Minibinder variants against Acinetobacter acylphosphatase

The target was an acylphosphatase from Acinetobacter, a small enzyme that hydrolyzes acyl phosphates. The binding site lay along a helix, the strand beside it and the loop joining them. Nothing was measured in the lab: all structures were computed, and each effect was judged from a model's assessment of the predicted interface.

Target sequence, possibly one domain of the protein: MSGVKPMCAVKLLIRGKVQGVGYRRWFEKEAIQLELKGYVKNLATGEVEAVVVGDEQAILSLIRHCYVGPLRAEVTSIEQYKINHDLDFTQFEMIR

Starting sequence of the 64-residue binder: SNVTKNFWHVKASRYTLVIERLGENKFRWVLFVRRGEVKAEAVEEVKSAEEIIRRLLEEIKKDQ

The predicted pose of the binder on its target:
């Protein structure tokens, strides 16, 4: 039953050619389609940072797709950090 | 913060291979083509992700 899956929260640090290539917009669309909550934003150091909260299998599916990203992106690494899942996100946001 | 390697990725030509560890000798892999379309995927019991990488890279070369 779908309601028995544990909720998870993961922080992602995405490196590569990932800013200025539509990565955040792409990520937001993927996350919304998977019913994940959280945010995605650019870091001043060049990485994309995201937090995703929701179904564990949906998060893993998103991470797999993140290695590809949108057409102009070139991902070199993704770091994952499990975080406290009691965060109160009610939607997914792309942060400017 | 802890960084744990449970994913491998390899880019070759128009393909991106992503492998996720599911257990000690159990892995899920997805082979993406350039625009993120899934060409193939499976769950396998093998000793390591490197075995999957070697096999699939050989198969990719045969199809080129």
């Amino acid at each position: 039953m779908s309601g028995v899956k544990p909720m998870c929260a993961v922080k992602l640090l995405i490196r590569g050619k990932v800013q200025g290539v539509g990565y955040r917009r792409w990520f937001e669309k993927e996350a919304i389609q998977l019913e994940l909550k959280g945010y995605v934003k650019n870091l001043a150091t060049g990485e994309v940072e995201a937090v995703v909260v929701g179904d564990e299998q949906a998060i893993l599916s998103l991470i797999r797709h993140c290695y590809v990203g949108p057409l102009r992106a070139e991902v070199t690494s993704i770091e994952q950090y499990k975080i406290n899942h009691d965060l109160d996100f009610t939607q997914f946001e792309m942060i400017r | 913060s802890n960084v744990t390697k449970n994913f491998w990725h390899v880019k070759a030509s128009r393909y991106t291979l992503v492998i996720e560890r599911l257990g000690e000798n159990k892995f899920r892999w997805v082979l993406f083509v350039r625009r993120g379309e899934v060409k193939a995927e499976a769950v396998e019991e093998v000793k390591s992700a490197e075995e999957i990488i070697r096999r699939l890279l050989e198969e990719i070369k045969k199809d080129q």

The starting binder faced the target with three strands. On the first, F7 lay against target L60, I63, Y67 and Q80, while H9 and K11 met target Y67. On the second, T16 touched target V68, V18 sat against target R64 and Y67, and E20 formed a salt bridge with R64. The third placed R28 near that same arginine and F32 across the target helix. Each step below was made on the baseline, meaning the best design up to that point, and compared with it. All mutations were in the binder.

Step 1 was K11->S, and predicted affinity fell sharply. The lysine, on the first strand, had donated a hydrogen bond to the backbone of target Y67. With serine, the model could not place the binder reliably. Serine can also form hydrogen bonds, but it was probably too short to span the gap.

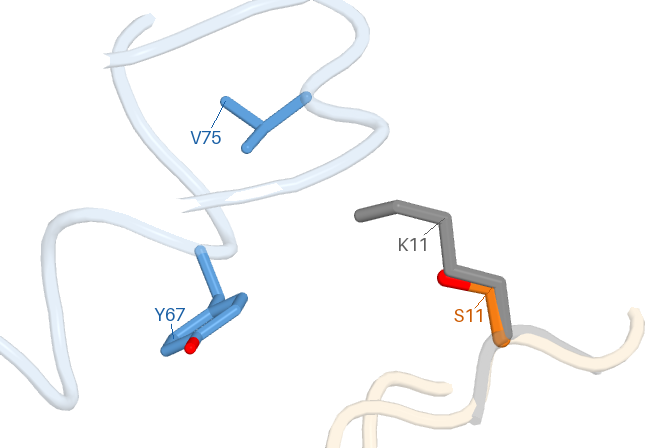
Binder K11->S beside target Y67 and V75, with the old side chain in gray, the new one in orange and target residues in blue. These views use one predicted model apiece and draw its polar contacts as dashes; the text follows the consensus of the predictions, so the two can differ.

Step 2, E20->M, was computed to be strongly unfavorable. The second-strand glutamate had paired with the positive charge of target R64, which neutral methionine cannot do. No dependable complex emerged, suggesting that the starting design relied on that salt bridge.

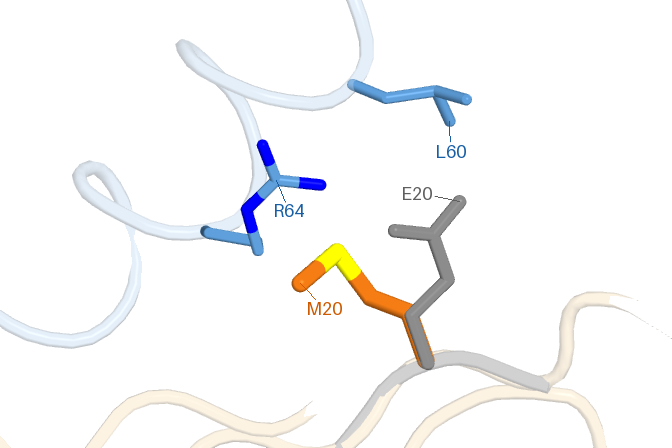
Binder E20->M with target L60 and R64.

In step 3, V3->M came out far ahead in the prediction and became the baseline. Valine, in the binder's N-terminal loop, had rested on target E79 and Y81. Methionine instead lay against target V10, Q80 and K82, and its backbone hydrogen-bonded to that of Q80. Its neighbors engaged too: binder S1 made a backbone hydrogen bond with target K82, N2 settled against target Y81, and T4 bonded to the backbone of target Q80. The longer, flexible side chain appeared to anchor the whole terminus where it could pair with the edge of the target strand.

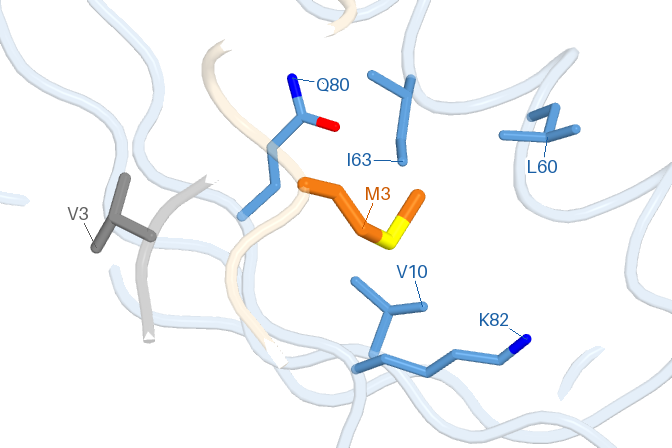
Binder V3->M among target V10, L60, I63, Q80 and K82.

Step 4 applied E20->M to the design carrying M3, and the variant was far less likely to bind, by the model. Here the glutamate had touched target L60 as well as pairing with R64. Its replacement left the binder's position uncertain, so the newly attached terminus was apparently not enough to offset the change.

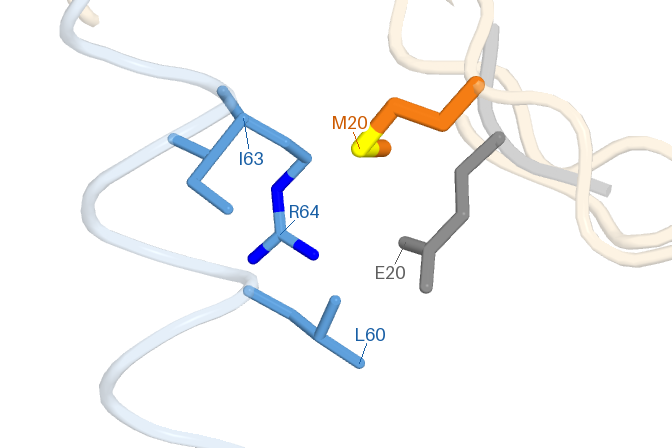
Binder E20->M near target L60, I63 and R64.

Step 5, S1->W/F7->I, was predicted to be highly deleterious. Binder S1 had paired with the backbone of target K82, and F7 had occupied the largely hydrophobic patch formed by target L60, I63, Y67 and Q80. The variant gave no trustworthy arrangement to inspect. A branched isoleucine may have covered the patch poorly, or tryptophan may have disturbed the terminus, but the effects could not be separated.

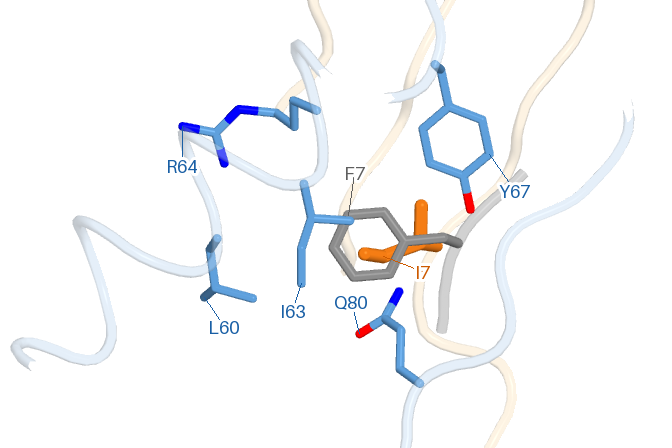
Binder F7->I with target L60, I63, R64, Y67 and Q80.

With E20->D in step 6, predicted affinity fell steeply. Aspartate kept the negative charge that had paired with target R64, yet the model found no convincing way to dock the binder. Charge alone was evidently insufficient, and a side chain shorter by one carbon may have reached neither R64 nor L60 on the target well.

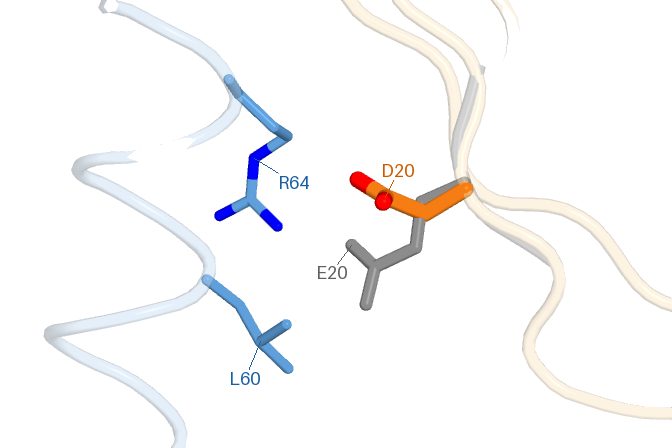
Binder E20->D next to target L60 and R64.

Step 7 was F7->Q, which came out far behind in the prediction. The phenylalanine ring had bridged L60, I63 and Y67 on the target helix and Q80 on the target strand. With glutamine there was no well-defined complex. Because this mutation stood alone, it showed that position 7 mattered in itself, presumably because a polar amide suits such a greasy surface poorly.

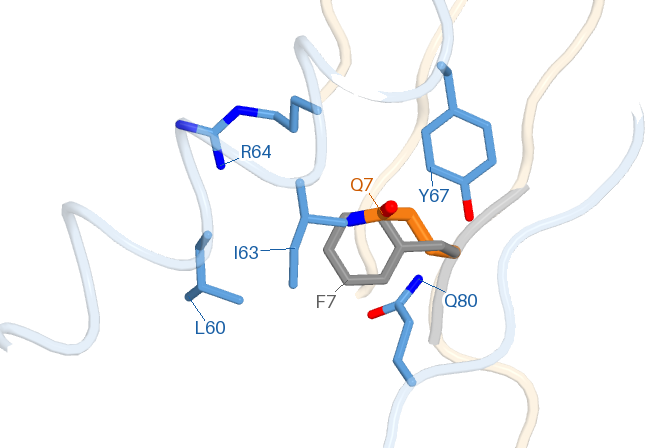
Binder F7->Q facing target L60, I63, R64, Y67 and Q80.

Step 8, V30->T/V33->G, was computed to be favorable, and both mutations joined M3 in the baseline. Position 30, on the third strand, only grazed target R64 as either valine or threonine. Loop residue V33 had made no consistent contact, and glycine there just brushed target V68. Binder E20 also lost its contact with target L60. These small shifts did not explain the gain. An adjustment in the binder's own sheet or loop was possible, but neither mutation could be credited alone.

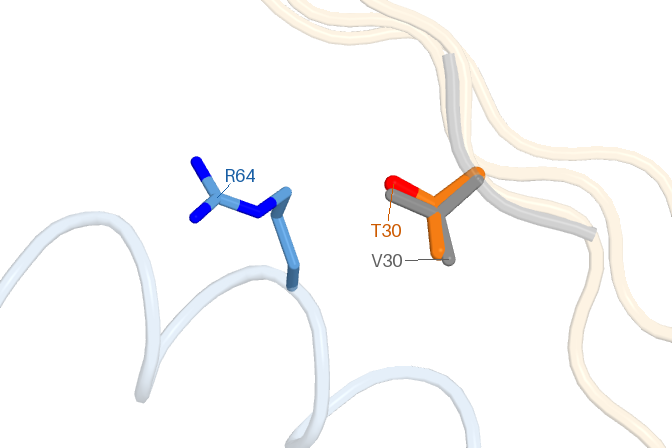
Binder V30->T beside target R64.

In step 9, M3->S lowered predicted affinity. Methionine had lain against target Q80 and K82 and paired with the Q80 backbone, whereas serine made no lasting contact. Binder S1 and T4 lost their hydrogen bonds to the target strand, and N2 left target Y81. Serine has the same backbone groups as methionine, so the pairing probably depended on a large side chain holding the segment in place.

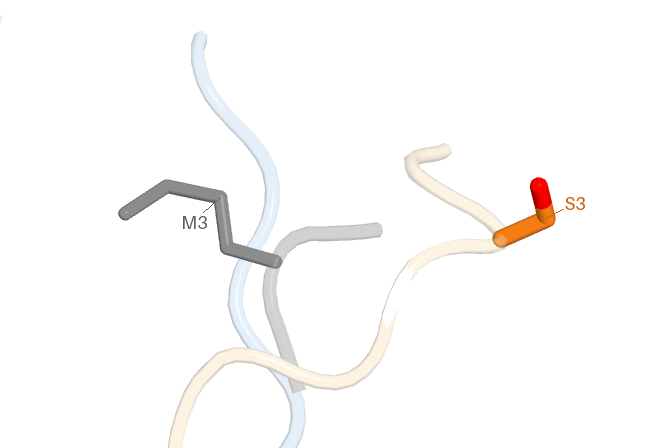
The M3->S mutation in the binder's N-terminal loop.

Step 10 combined F7->I/E20->H and was predicted to be severely deleterious. It removed both the ring on the target's hydrophobic patch and the salt bridge to target R64, and the model could no longer settle on a binding mode. The result agreed with earlier losses at these positions, although it did not show how much each mutation cost.

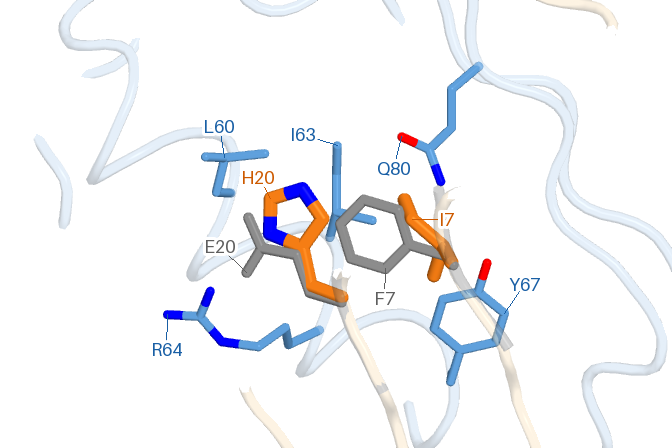
Binder F7->I/E20->H with target L60, I63, R64, Y67 and Q80.

Step 11, N2->L, made the design less likely to bind, by the model. Asparagine had rested against target Y81, but leucine found no stable partner, and the hydrogen bond from binder T4 to the backbone of target Q80 disappeared. Extra hydrophobicity beside a tyrosine thus did not ensure packing. Asparagine may have better suited the local shape of the terminus.

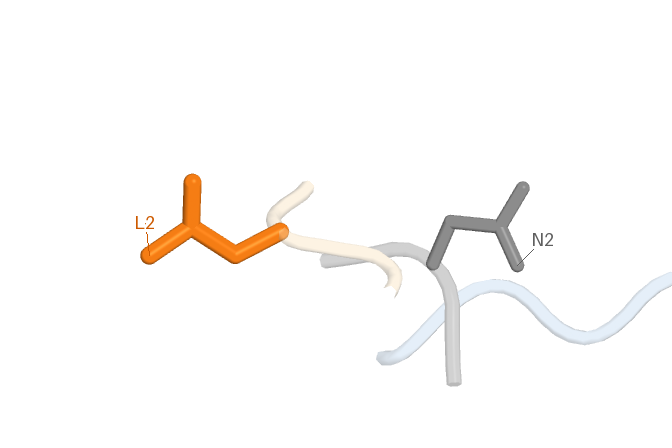
The N2->L mutation near the binder's N-terminus.

For step 12, N2->S/V18->E, the computed effect was very unfavorable. Binder N2 had contacted target Y81, and V18, on the second strand, had fitted against target R64 and Y67. The variant could not be positioned with any certainty. Although glutamate might seem a natural partner for R64, placing a charge in a packed spot carries a desolvation cost. That was a plausible cause, but the change at position 2 may have contributed.

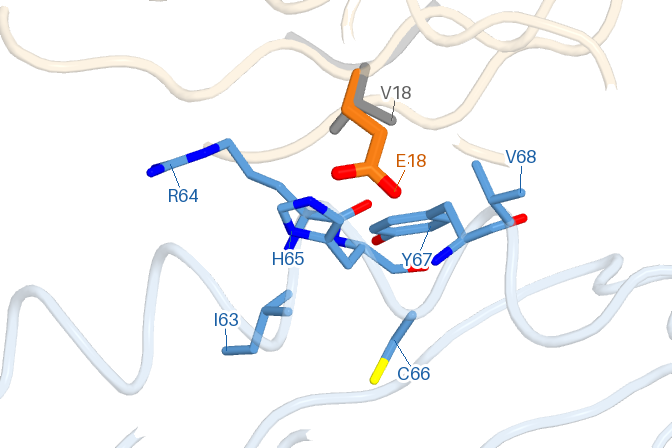
Binder V18->E along target residues I63 through V68.

Step 13 was H9->S/E20->Y, and it finished well behind the baseline in the prediction, a large loss. Histidine on the first strand had leaned on target Y67, while glutamate had paired with target R64. No reliable complex was obtained. Serine offered less surface to Y67, and tyrosine put a bulky, rigid ring in place of a flexible acid, so either could have been responsible.

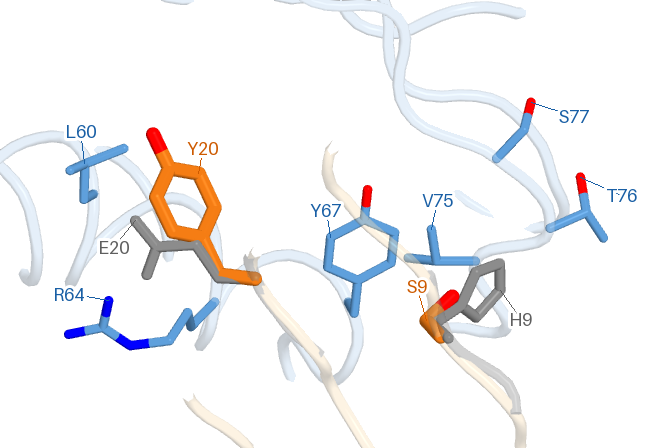
Binder H9->S/E20->Y with target L60, R64, Y67, V75, T76 and S77.

F32->D, in step 14, caused a large fall in predicted affinity. The third-strand phenylalanine had spread over target R64, H65 and V68, and without it the docking became uncertain. Even with an arginine nearby, a small acid did not substitute for the ring, which suggested that this part of the helix needed broad nonpolar cover.

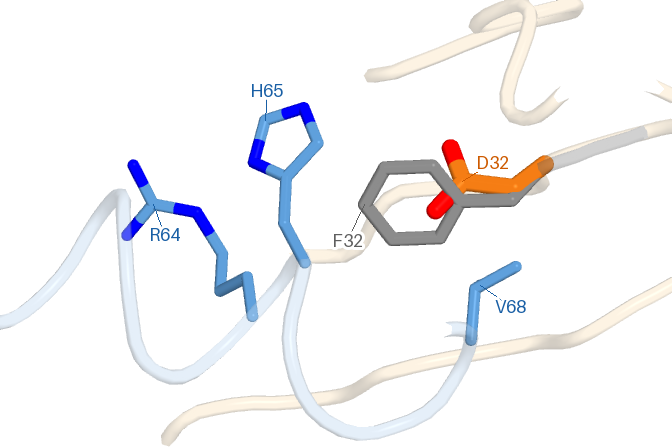
Binder F32->D opposite target R64, H65 and V68.

Step 15, F7->Y, was predicted to be strongly deleterious. Tyrosine kept the contacts with target I63, Y67 and Q80 but lost L60. Binder H9 gained a hydrogen bond to the backbone of target V75 and a contact with T76. Meanwhile, binder S1 and M3 lost their backbone pairing with target K82 and Q80, and N2 came away from target Y81. The added hydroxyl seemed to shift the binder enough to loosen its terminus, and the new contacts did not compensate.

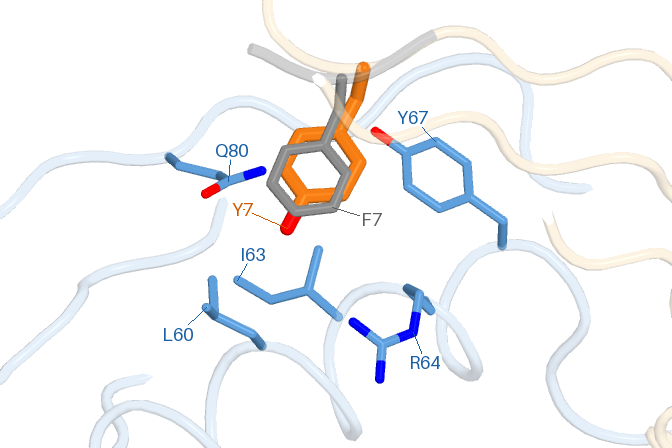
Binder F7->Y among target L60, I63, R64, Y67 and Q80.

In step 16, V18->A left the design much less likely to bind, by the model. Valine had filled the space against target R64 and Y67, and the alanine variant had no clear placement. No charge was introduced here, so the likeliest explanation was lost packing near the middle of the interface, perhaps compounded by alanine's weaker preference for strands.

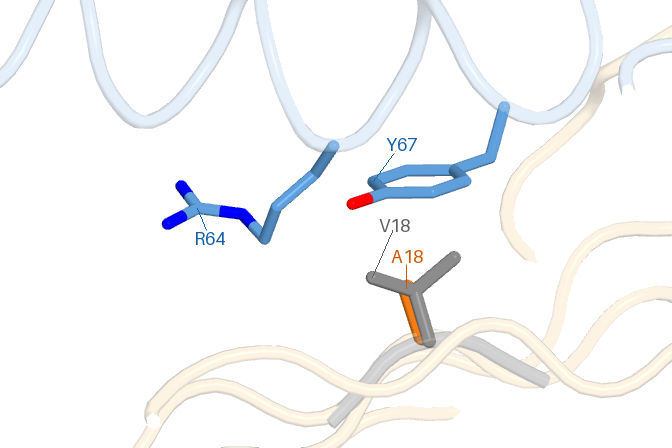
Binder V18->A beside target R64 and Y67.

Step 17 applied E20->M to the design carrying M3, T30 and G33, and predicted affinity rose, making this variant the baseline. The salt bridge with target R64 gave way to a nonpolar contact between methionine and target L60, while binder F7 ceased to touch L60. The same mutation had been strongly unfavorable in steps 2 and 4, and only V30->T/V33->G distinguished this background from that of step 4. That pair may have let the sheet sit so that packing against L60 could replace the salt bridge, though the contacts did not reveal how.

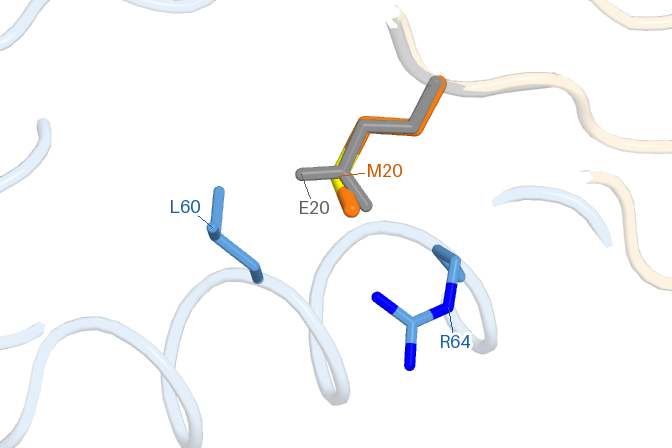
Binder E20->M alongside target L60 and R64.

Step 18, K11->I/R35->V, was computed to be highly unfavorable. Binder K11 had hydrogen-bonded to the backbone of target Y67, while loop residue R35 had only skimmed target L71. The model gave no credible complex. Isoleucine's side chain cannot donate a hydrogen bond, so the result was consistent with step 1, although a cost from losing R35 could not be excluded.

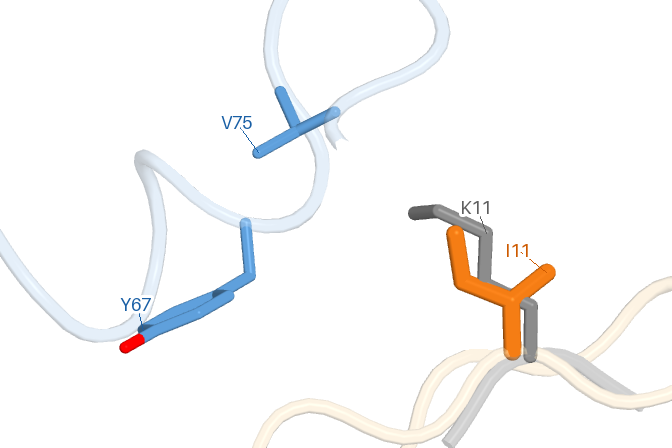
Binder K11->I with target Y67 and V75.

The best design overall came from step 17. It carried V3->M/E20->M/V30->T/V33->G, came out far ahead of the start in the prediction, and had a confidently modelled interface.

Final sequence: SNMTKNFWHVKASRYTLVIMRLGENKFRWTLFGRRGEVKAEAVEEVKSAEEIIRRLLEEIKKDQ

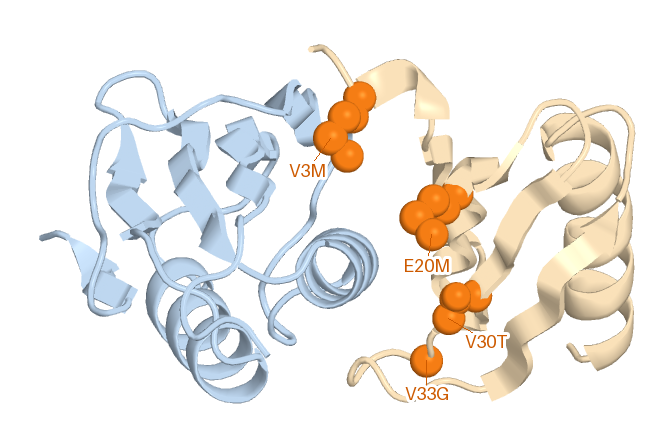
The final complex, with the target in pale blue, the binder in pale orange and the side chains that differ from the start as orange spheres.

Taken together, the predictions favored a binder that covered the target helix while pairing its N-terminus with the backbone of target Q80 and K82. That pairing went with a long, nonpolar methionine at binder position 3 rather than valine or serine, and asparagine did better than leucine at position 2. Over the helix, the predictions favored phenylalanine at 7 against target I63 and Y67, valine at 18 against target R64 and Y67, and phenylalanine at 32 across target R64, H65 and V68. At 11 they favored lysine, a donor long enough to reach the target backbone.

The changes to avoid, by the model, were added polarity at binder position 7, even a hydroxyl, a small acid at 32, and shorter side chains at 11 or 18. Position 20 depended on its surroundings. Glutamate paired with target R64 was preferred until T30 and G33 were present, and with them the predictions favored methionine against target L60.